Editing a minibinder against a betaproteobacterial thioesterase domain

The binder covered an exposed strand of the target and the neighbouring face of a helix, with short loops at the margins. The target was a thioesterase domain-containing protein from unclassified Betaproteobacteria, and the binder had 87 residues. All structures and outcomes here came from computational prediction, and none from an assay.

Target sequence: MQGGMARSLGVRLISLTKKKVVAEMPIKPMHLNRAGRVNGGAIMAFADAVGAAGAVFNLPPGHRSGTIESKSNFFAAGKGPVLKAVSIPLHIGRTTSVWQTTIKNVDGGVAAIVTQTQIVIPAKSPGR

Starting binder sequence: GEEEREKLKKEFENVREFLEENFGGVELVFEPTEEDVEAMVDYLIRMFGKENQVVKLIKEKLEEALRRGVRPNVWEILDQIYRKHFQ

This is the structural model for those sequences.
């Protein structure tokens, strides 16, 4: 029933509109590397979920989206108690959208900026 | 009647499956603001149509959360609809 890496990470979508997605990820032991800092892979998965939600929220009926490119730049260690994300569209087109997600620590410092491209393709018909 | 209940159940399954496919694994627990409630309602109407009975039920629950200042949880709303209308 449930799936996706974002569920296991505890990602919460706080605000979801066509032009902005706000989310948070409370930090749990599973997020941490051996040095006690947030794992870069967890940050990438968080950003992917947030940008993908923006893309999905902009889909026309009968379509789905998927990530075809994602690039992460890490600027500081992620740390508890929560990471905050804001994603905005850089482009929303008929067949692609591009989302930039900024992830911050609670002190306001930027931990990462992630840019991802989402492809827009027809979904299978739910009826016949 | 039974025909209305069957239609409602099919609409419920379609909406739930769609939301699971697109938002499964994240918590849809957003701020109780007019902007966020309107955005979600408009999204559901765009995807399923304004006459979809499940969309109307979700809209009612989101508007209730807004009036009470409580953060709505769409998954809990779907559970509430299921419990009230189906077994």
């Amino acid at each position: 029933m449930q799936g996706g890496m974002a569920r296991s990470l505890g990602v919460r979508l706080i605000s979801l509109t066509k032009k902005k997605v706000v989310a948070e990820m409370p930090i749990k032991p599973m997020h941490l590397n051996r040095a006690g800092r947030v794992n870069g892979g967890a940050i990438m998965a968080f950003a992917d979920a947030v940008g993908a939600a923006g893309a999905v929220f902009n889909l026309p009926p009968g379509h789905r989206s998927g990530t075809i490119e994602s690039k992460s730049n890490f600027f500081a260690a992620g740390k508890g108690p929560v990471l905050k994300a804001v994603s905005i569209p850089l482009h929303i087109g008929r067949t692609t959208s591009v989302w930039q997600t900024t992830i911050k620590n609670v002190d306001g410092g930027v931990a990462a900026i992630v840019t991802q491209t989402q492809i827009v393709i027809p979904a299978k018909s739910p009826g016949r | 009647g039974e025909e209305e209940r069957e239609k409602l159940k099919k609409e419920f399954e379609n909406v739930r499956e769609f939301l699971e496919e697109n938002f499964g694994g994240v918590e849809l627990v957003f701020e109780p603001t007019e902007e966020d409630v309107e955005a979600m309602v408009d999204y559901l109407i765009r995807m399923f149509g304004k006459e979809n009975q499940v969309v109307k039920l979700i809209k009612e629950k989101l508007e209730e959360a807004l009036r009470r200042g409580v953060r709505p949880n769409v998954w809990e709303i779907l559970d509430q609809i299921y419990r009230k209308h189906f077994q």

A binder loop ran along the target strand, flanked by the binder's first and second helices. Each round edited the current lead, initially the starting design, and was compared with it.

Round 1 made Y43E/R46H in the second helix. Y43 had lain against target V56 and F57, while R46 hydrogen-bonded to the backbone of target F57 and L59. Under this variant, interaction was predicted to be disfavoured. E43 formed a salt bridge with target K18 but left V56, and H46 kept only the L59 bond. The new charge pair apparently did not cover those losses.

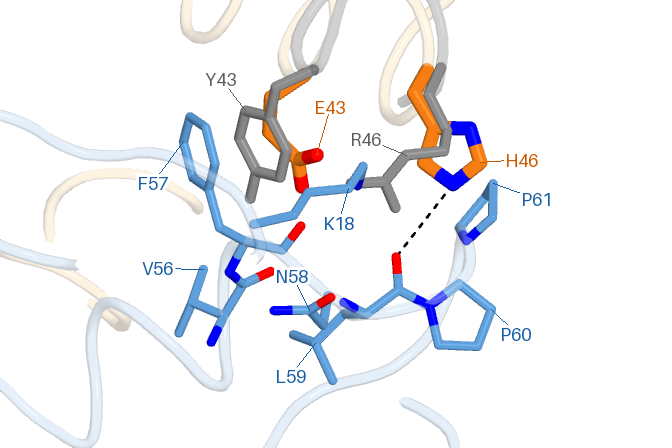
Y43E/R46H near target K18, F57 and L59, with old side chains gray, new ones orange and target residues blue. Only one of the repeated predictions is pictured each time, with dashes for its possible hydrogen bonds; a bond that most other predictions lack is treated as absent in the text.

Round 2 made E31P/A39G. Loop residue E31 had shared a backbone hydrogen bond with target I14, and helical A39 rested against target T17 and F57. With these edits in place, predicted binding was far weaker. Proline, lacking an amide hydrogen, made no bond to I14, and glycine only grazed F57. Either change could have loosened the fit.

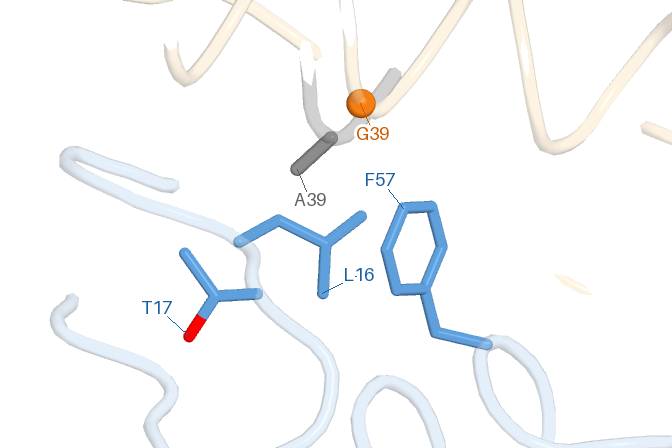
A39G beside target L16, T17 and F57.

Round 3 made D36N in the second helix, where aspartate had hydrogen-bonded to target S15 and the L16 backbone. The edit pushed predicted binding upward and became the current lead. N36 kept S15 and bonded to the target I14 backbone instead, while binder F30 gained contact with target L16. A neutral amide can both donate and accept hydrogen bonds, which probably suited this strand edge.

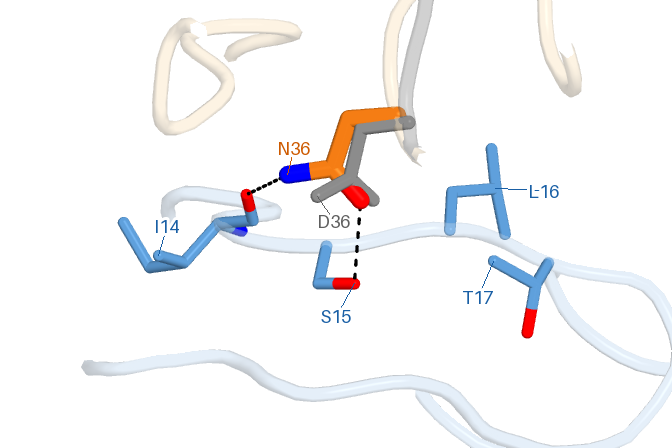
D36N beside target I14, S15 and L16.

Round 4 made F23L/M40R. F23, in the first helix, had contacted target L16, A53 and V56, and M40, in the second, target F57. The modelled complex bound far less tightly than the current lead. L23 no longer reached L16, R40 moved against it, and the binder loop lost contacts with target L13. Both a smaller side chain and a charge plausibly suited this nonpolar patch poorly.

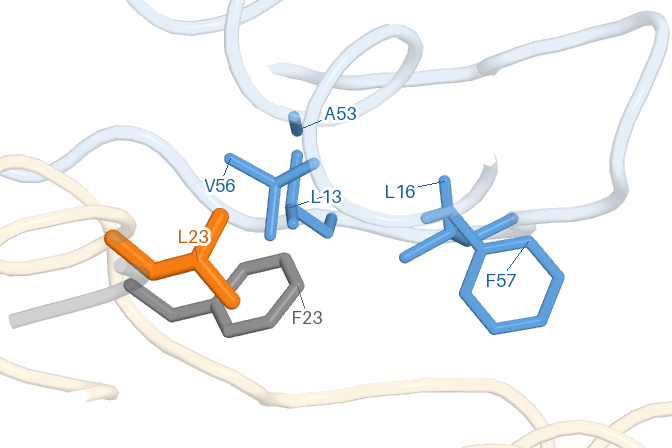
F23L among target L13, L16, A53 and V56.

Round 5 made A39S, at the alanine facing target T17 and F57. In this model, the edit left the binder no better or worse at binding, and it was not kept. Serine retained both contacts and added a hydrogen bond to the target L16 backbone, perhaps only repaying the cost of shielding a hydroxyl from water.

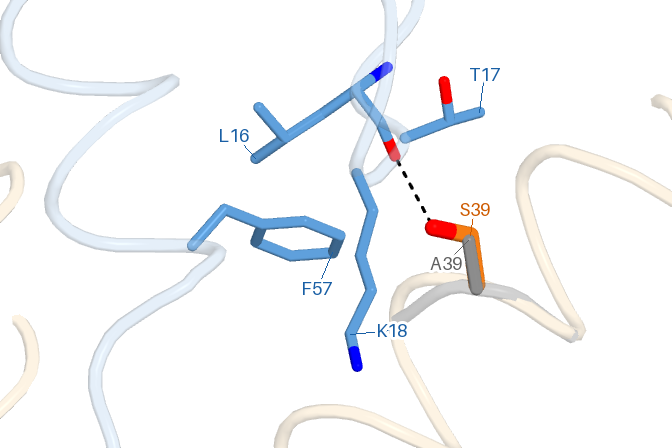
A39S beside target L16, T17 and F57.

Round 6 made Y43D/R46D, replacing two residues that bonded to the backbone around target V56 to L59. Under this variant, interaction was predicted to be strongly disfavoured. No reliable binding pose emerged. Short, acidic side chains may have been unable to cover target F57 or donate the original hydrogen bonds.

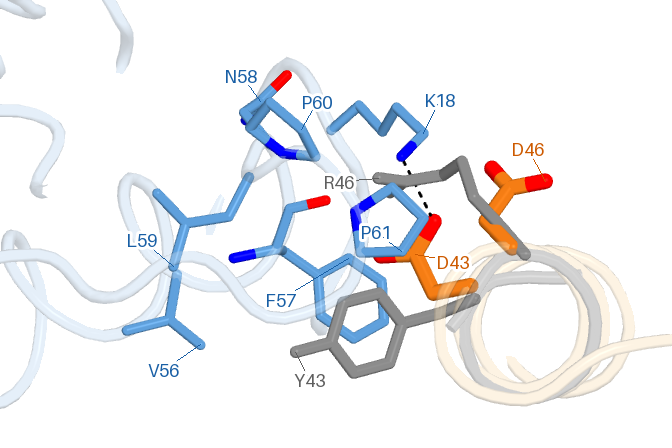
Y43D/R46D near target K18, V56, F57 and L59.

Round 7 made F23M/L28F. F23 had touched target L16, A53 and V56, and loop residue L28 target L13. With the pair in place, predicted binding was weaker than for the current lead. F28 still met L13, but M23 and binder F30 both lost L16, and binder N36 lost its bond to target I14. Preserving nonpolar character without the original shapes seemed insufficient.

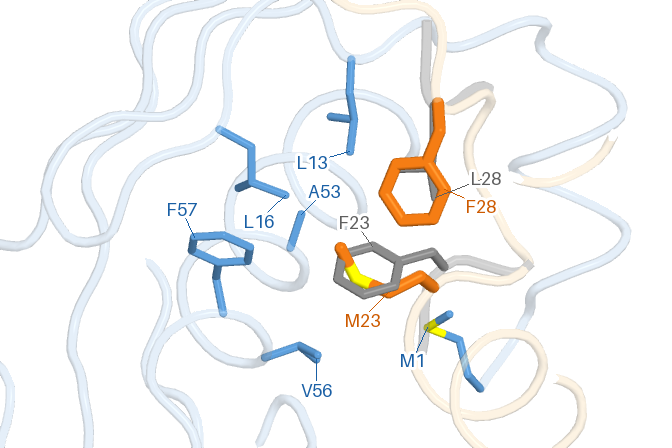
F23M/L28F near target L13, L16, A53 and V56.

Round 8 made F23Y/R46P. F23 had occupied the same nonpolar patch, and R46 had bonded to the target backbone while sitting near the like-charged target K18. Together the edits pushed predicted binding upward, giving a new current lead. Y23 added contact with target L13 and hydrogen bonds to the A53 and F57 backbone, while P46 only brushed target P61. The added hydroxyl, relief of repulsion, or both could have been responsible.

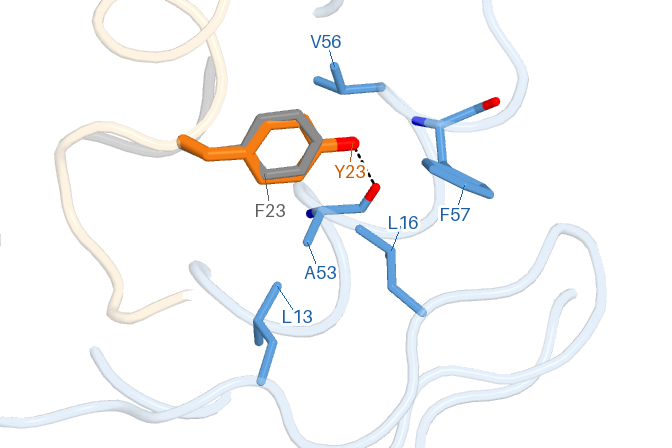
F23Y among target L13, L16, A53, V56 and F57.

Round 9 made G25E/P46R. Loop residue G25 had lightly touched target A6 and R7, and P46 target P61. The modelled complex bound far less tightly than the current lead. E25 sat near target D48, and R46 near target K18, though it regained a bond to the F57 backbone. Two like-charge encounters, along with lost glycine flexibility, were plausible causes.

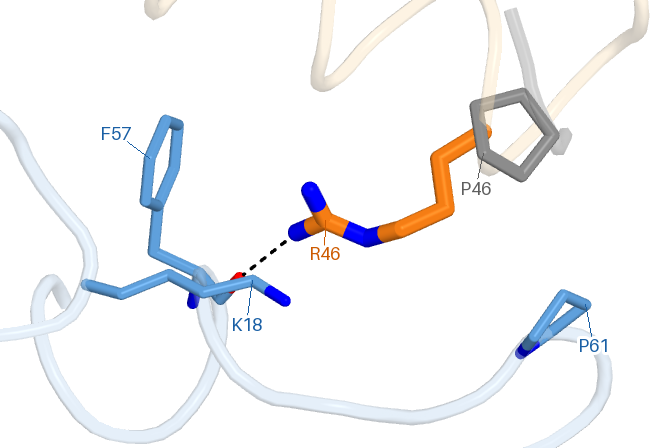
P46R near target K18, F57 and P61.

Round 10 made Y23F/N36D. Y23 had hydrogen-bonded to the backbone of target A53 and F57, and N36 to that of target I14. In this model, the pair left the binder much worse at binding. All those bonds disappeared, as did contact between position 23 and target L13. This agreed with round 3, although the tyrosine's share could not be separated.

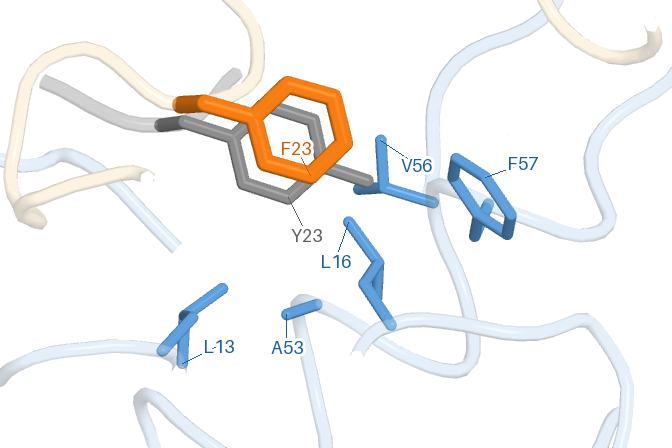
Y23F among target L13, L16, A53 and F57.

Round 11 made M40F/M47N in the second helix. M40 had only grazed target L16 and F57, and M47 lay against target P61. Under this variant, interaction was predicted to be favoured, and it became the current lead. F40 had little contact with F57 and N47 still met P61, so the contacts did not explain the gain.

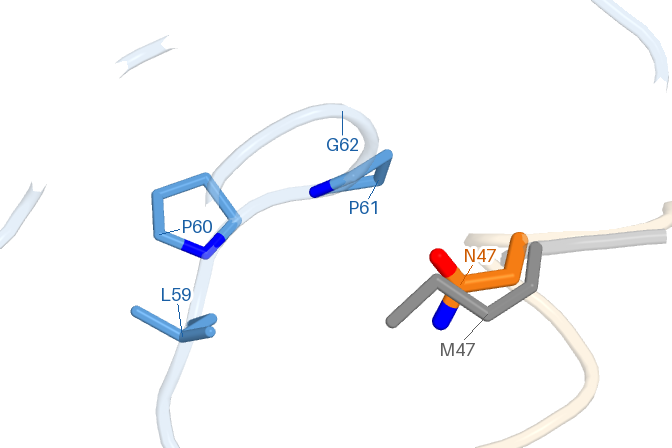
M47N beside target P60, P61 and G62.

Round 12 made V29S in the loop, where valine had shared a backbone hydrogen bond with target L13. With V29S in place, predicted binding was weaker. That bond faded, and binder F30 slipped from target L13 and L16 toward I14. Valine favours an extended backbone and may have held this segment in register.

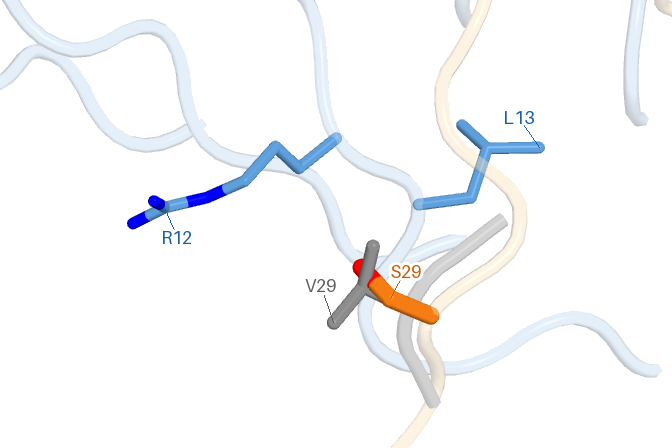
V29S beside target R12 and L13.

Round 13 made A39I/Y43R, at two helical residues resting against target F57. The pair pushed predicted binding sharply downward. The model could not place the binder with confidence. Isoleucine might have crowded a tight space, or arginine might have been repelled by target K18.

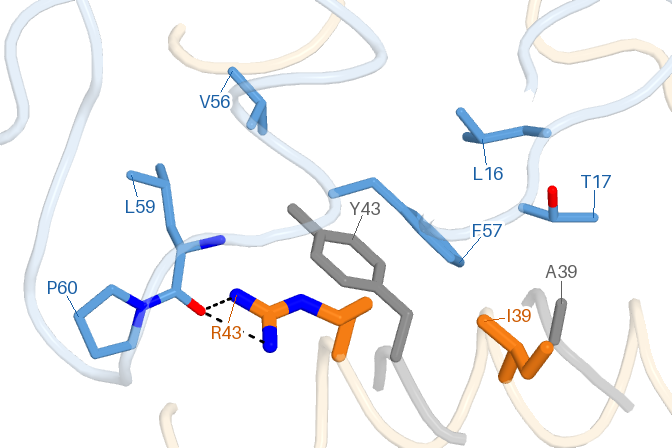
A39I/Y43R near target T17, V56 and F57.

Round 14 made G25I, at a glycine whose backbone in this lead hydrogen-bonded to that of target R7. The modelled complex bound far less tightly than the current lead. I25 met target A49 instead, and the binder's pose shifted. As with glutamate in round 9, a side chain here probably disturbed the close approach that glycine allowed.

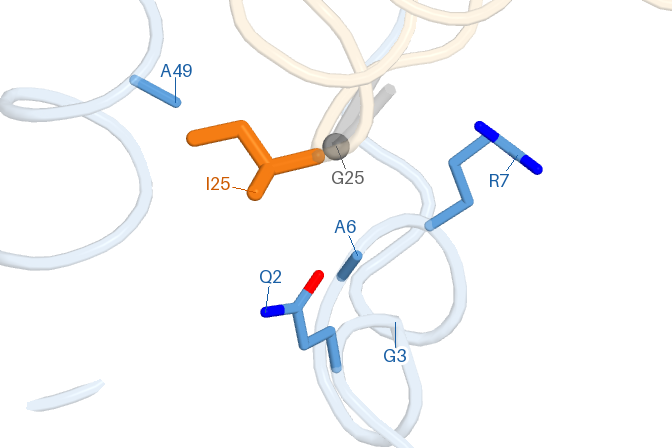
G25I near target A6, R7 and A49.

Round 15 made A39G alone, removing the methyl group that touched target T17 and F57. In this model, the edit left the binder worse at binding. Glycine lost T17 and scarcely reached F57. Since serine had been tolerated, the position seemed to need a small side chain, to fill the gap or steady the helix.

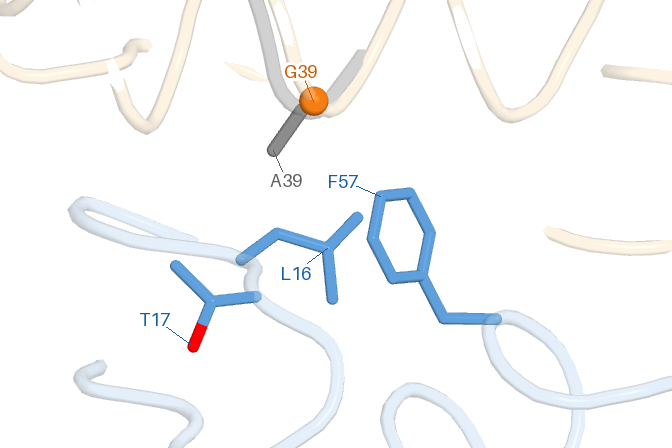
A39G beside target L16, T17 and F57.

Round 16 made E27K in the loop. E27 had lain against target R7 and R12, with backbone hydrogen bonds to target V11 and L13. Under this variant, interaction was predicted to be essentially unaffected, and the current lead stayed. K27 kept both bonds despite its like charge near R12, suggesting that the backbone mattered more here than the charge.

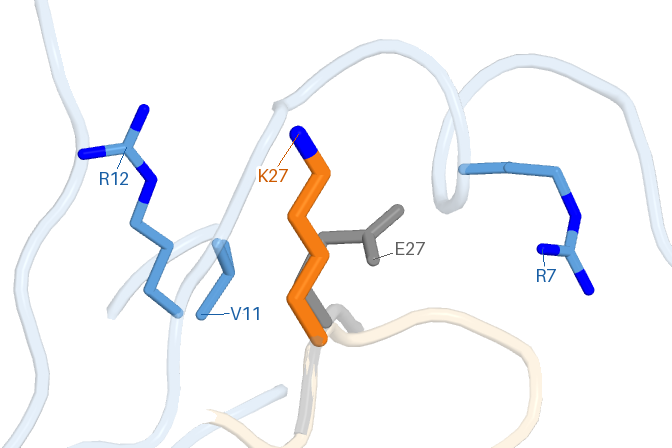
E27K beside target R7, V11 and R12.

Round 17 made Y23R/E27W. Y23 had bridged the target's strand and helix, and E27 had paired with the strand. With both edits in place, predicted binding was far weaker. No dependable pose was found. A charge in the nonpolar patch was a likely cause, though the bulky tryptophan could also have interfered.

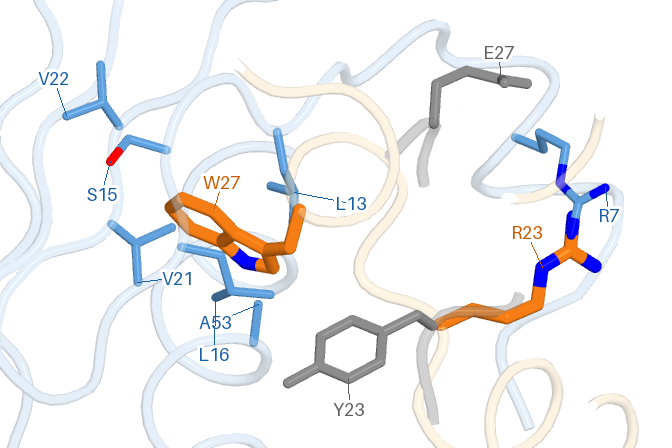
Y23R/E27W overlaid on the current lead's pose, near target R7, L13, L16 and A53.

Round 18 made V29D/P46E. V29 had bonded to the target L13 backbone, and P46 had skimmed target P61. The pair left predicted binding about level and was not kept. D29 formed a salt bridge with target R12, and E46 one with target K18. These may have merely offset the loss of the backbone bond at position 29.

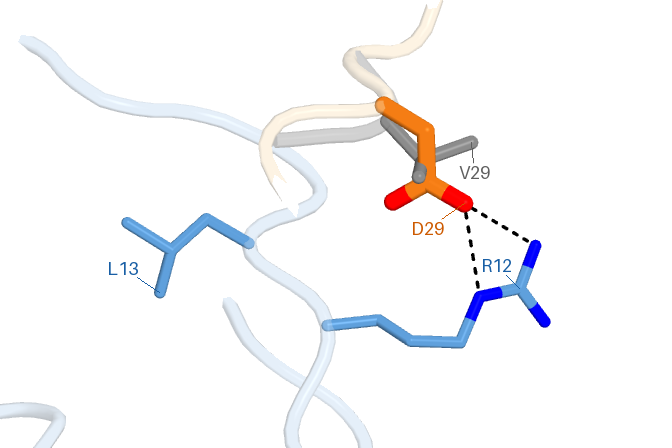
V29D beside target R12 and L13.

Round 19 made E21P/W75D. E21, in the first helix, had faintly touched target R64, and W75, in the fourth, lay against target R7. The modelled complex bound less tightly than the current lead. Neither new residue held a steady target contact. Removing the ring beside R7 or distorting a helix with proline could each have contributed.

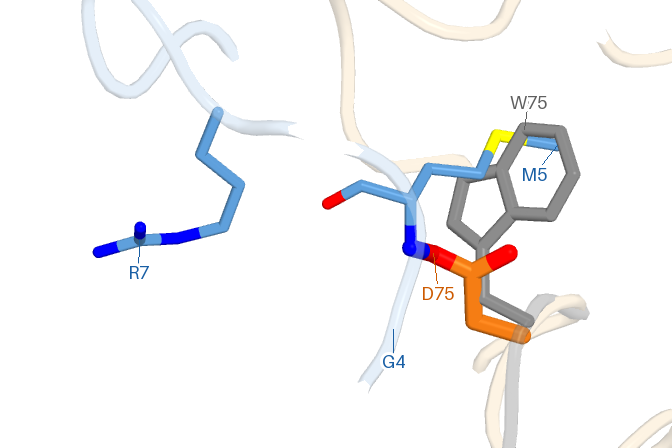
W75D near target G4, M5 and R7.

The best design was the lead from round 11, carrying F23Y/D36N/M40F/R46P/M47N. It had a confidently modelled interface and was predicted to bind far better than the starting design.

Final binder sequence: GEEEREKLKKEFENVREFLEENYGGVELVFEPTEENVEAFVDYLIPNFGKENQVVKLIKEKLEEALRRGVRPNVWEILDQIYRKHFQ

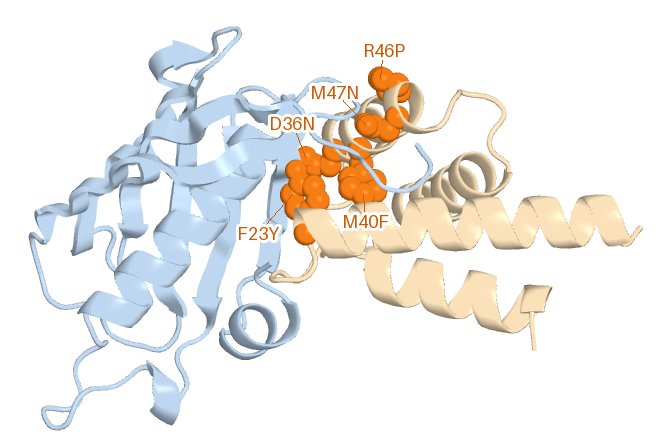
The final complex, with the target pale blue, the binder pale orange and side chains that differ from the start as orange spheres.

Overall, the predictions favoured a binder loop paired backbone to backbone with target R7, V11, L13 and I14, with glycine at binder position 25, valine at 29 and some freedom of charge at 27. They favoured an aromatic residue at 23, tyrosine in the best design, to cover target L13, L16, A53 and V56. Asparagine suited 36, beside target I14 and S15, and alanine or serine suited 39, against target T17 and F57. Support for Y43 against target F57, W75 against target R7, and binder F40, P46 and N47 came only from paired edits.

The predictions argued against adding a side chain at 25 or removing the one at 39 and, less directly, against proline at 31, bulk at 39, and charges at 23, 40 or 43. Variants with new salt bridges to target R12 or K18 brought no net predicted gain, so close nonpolar fit and backbone hydrogen bonding appeared to carry this interface.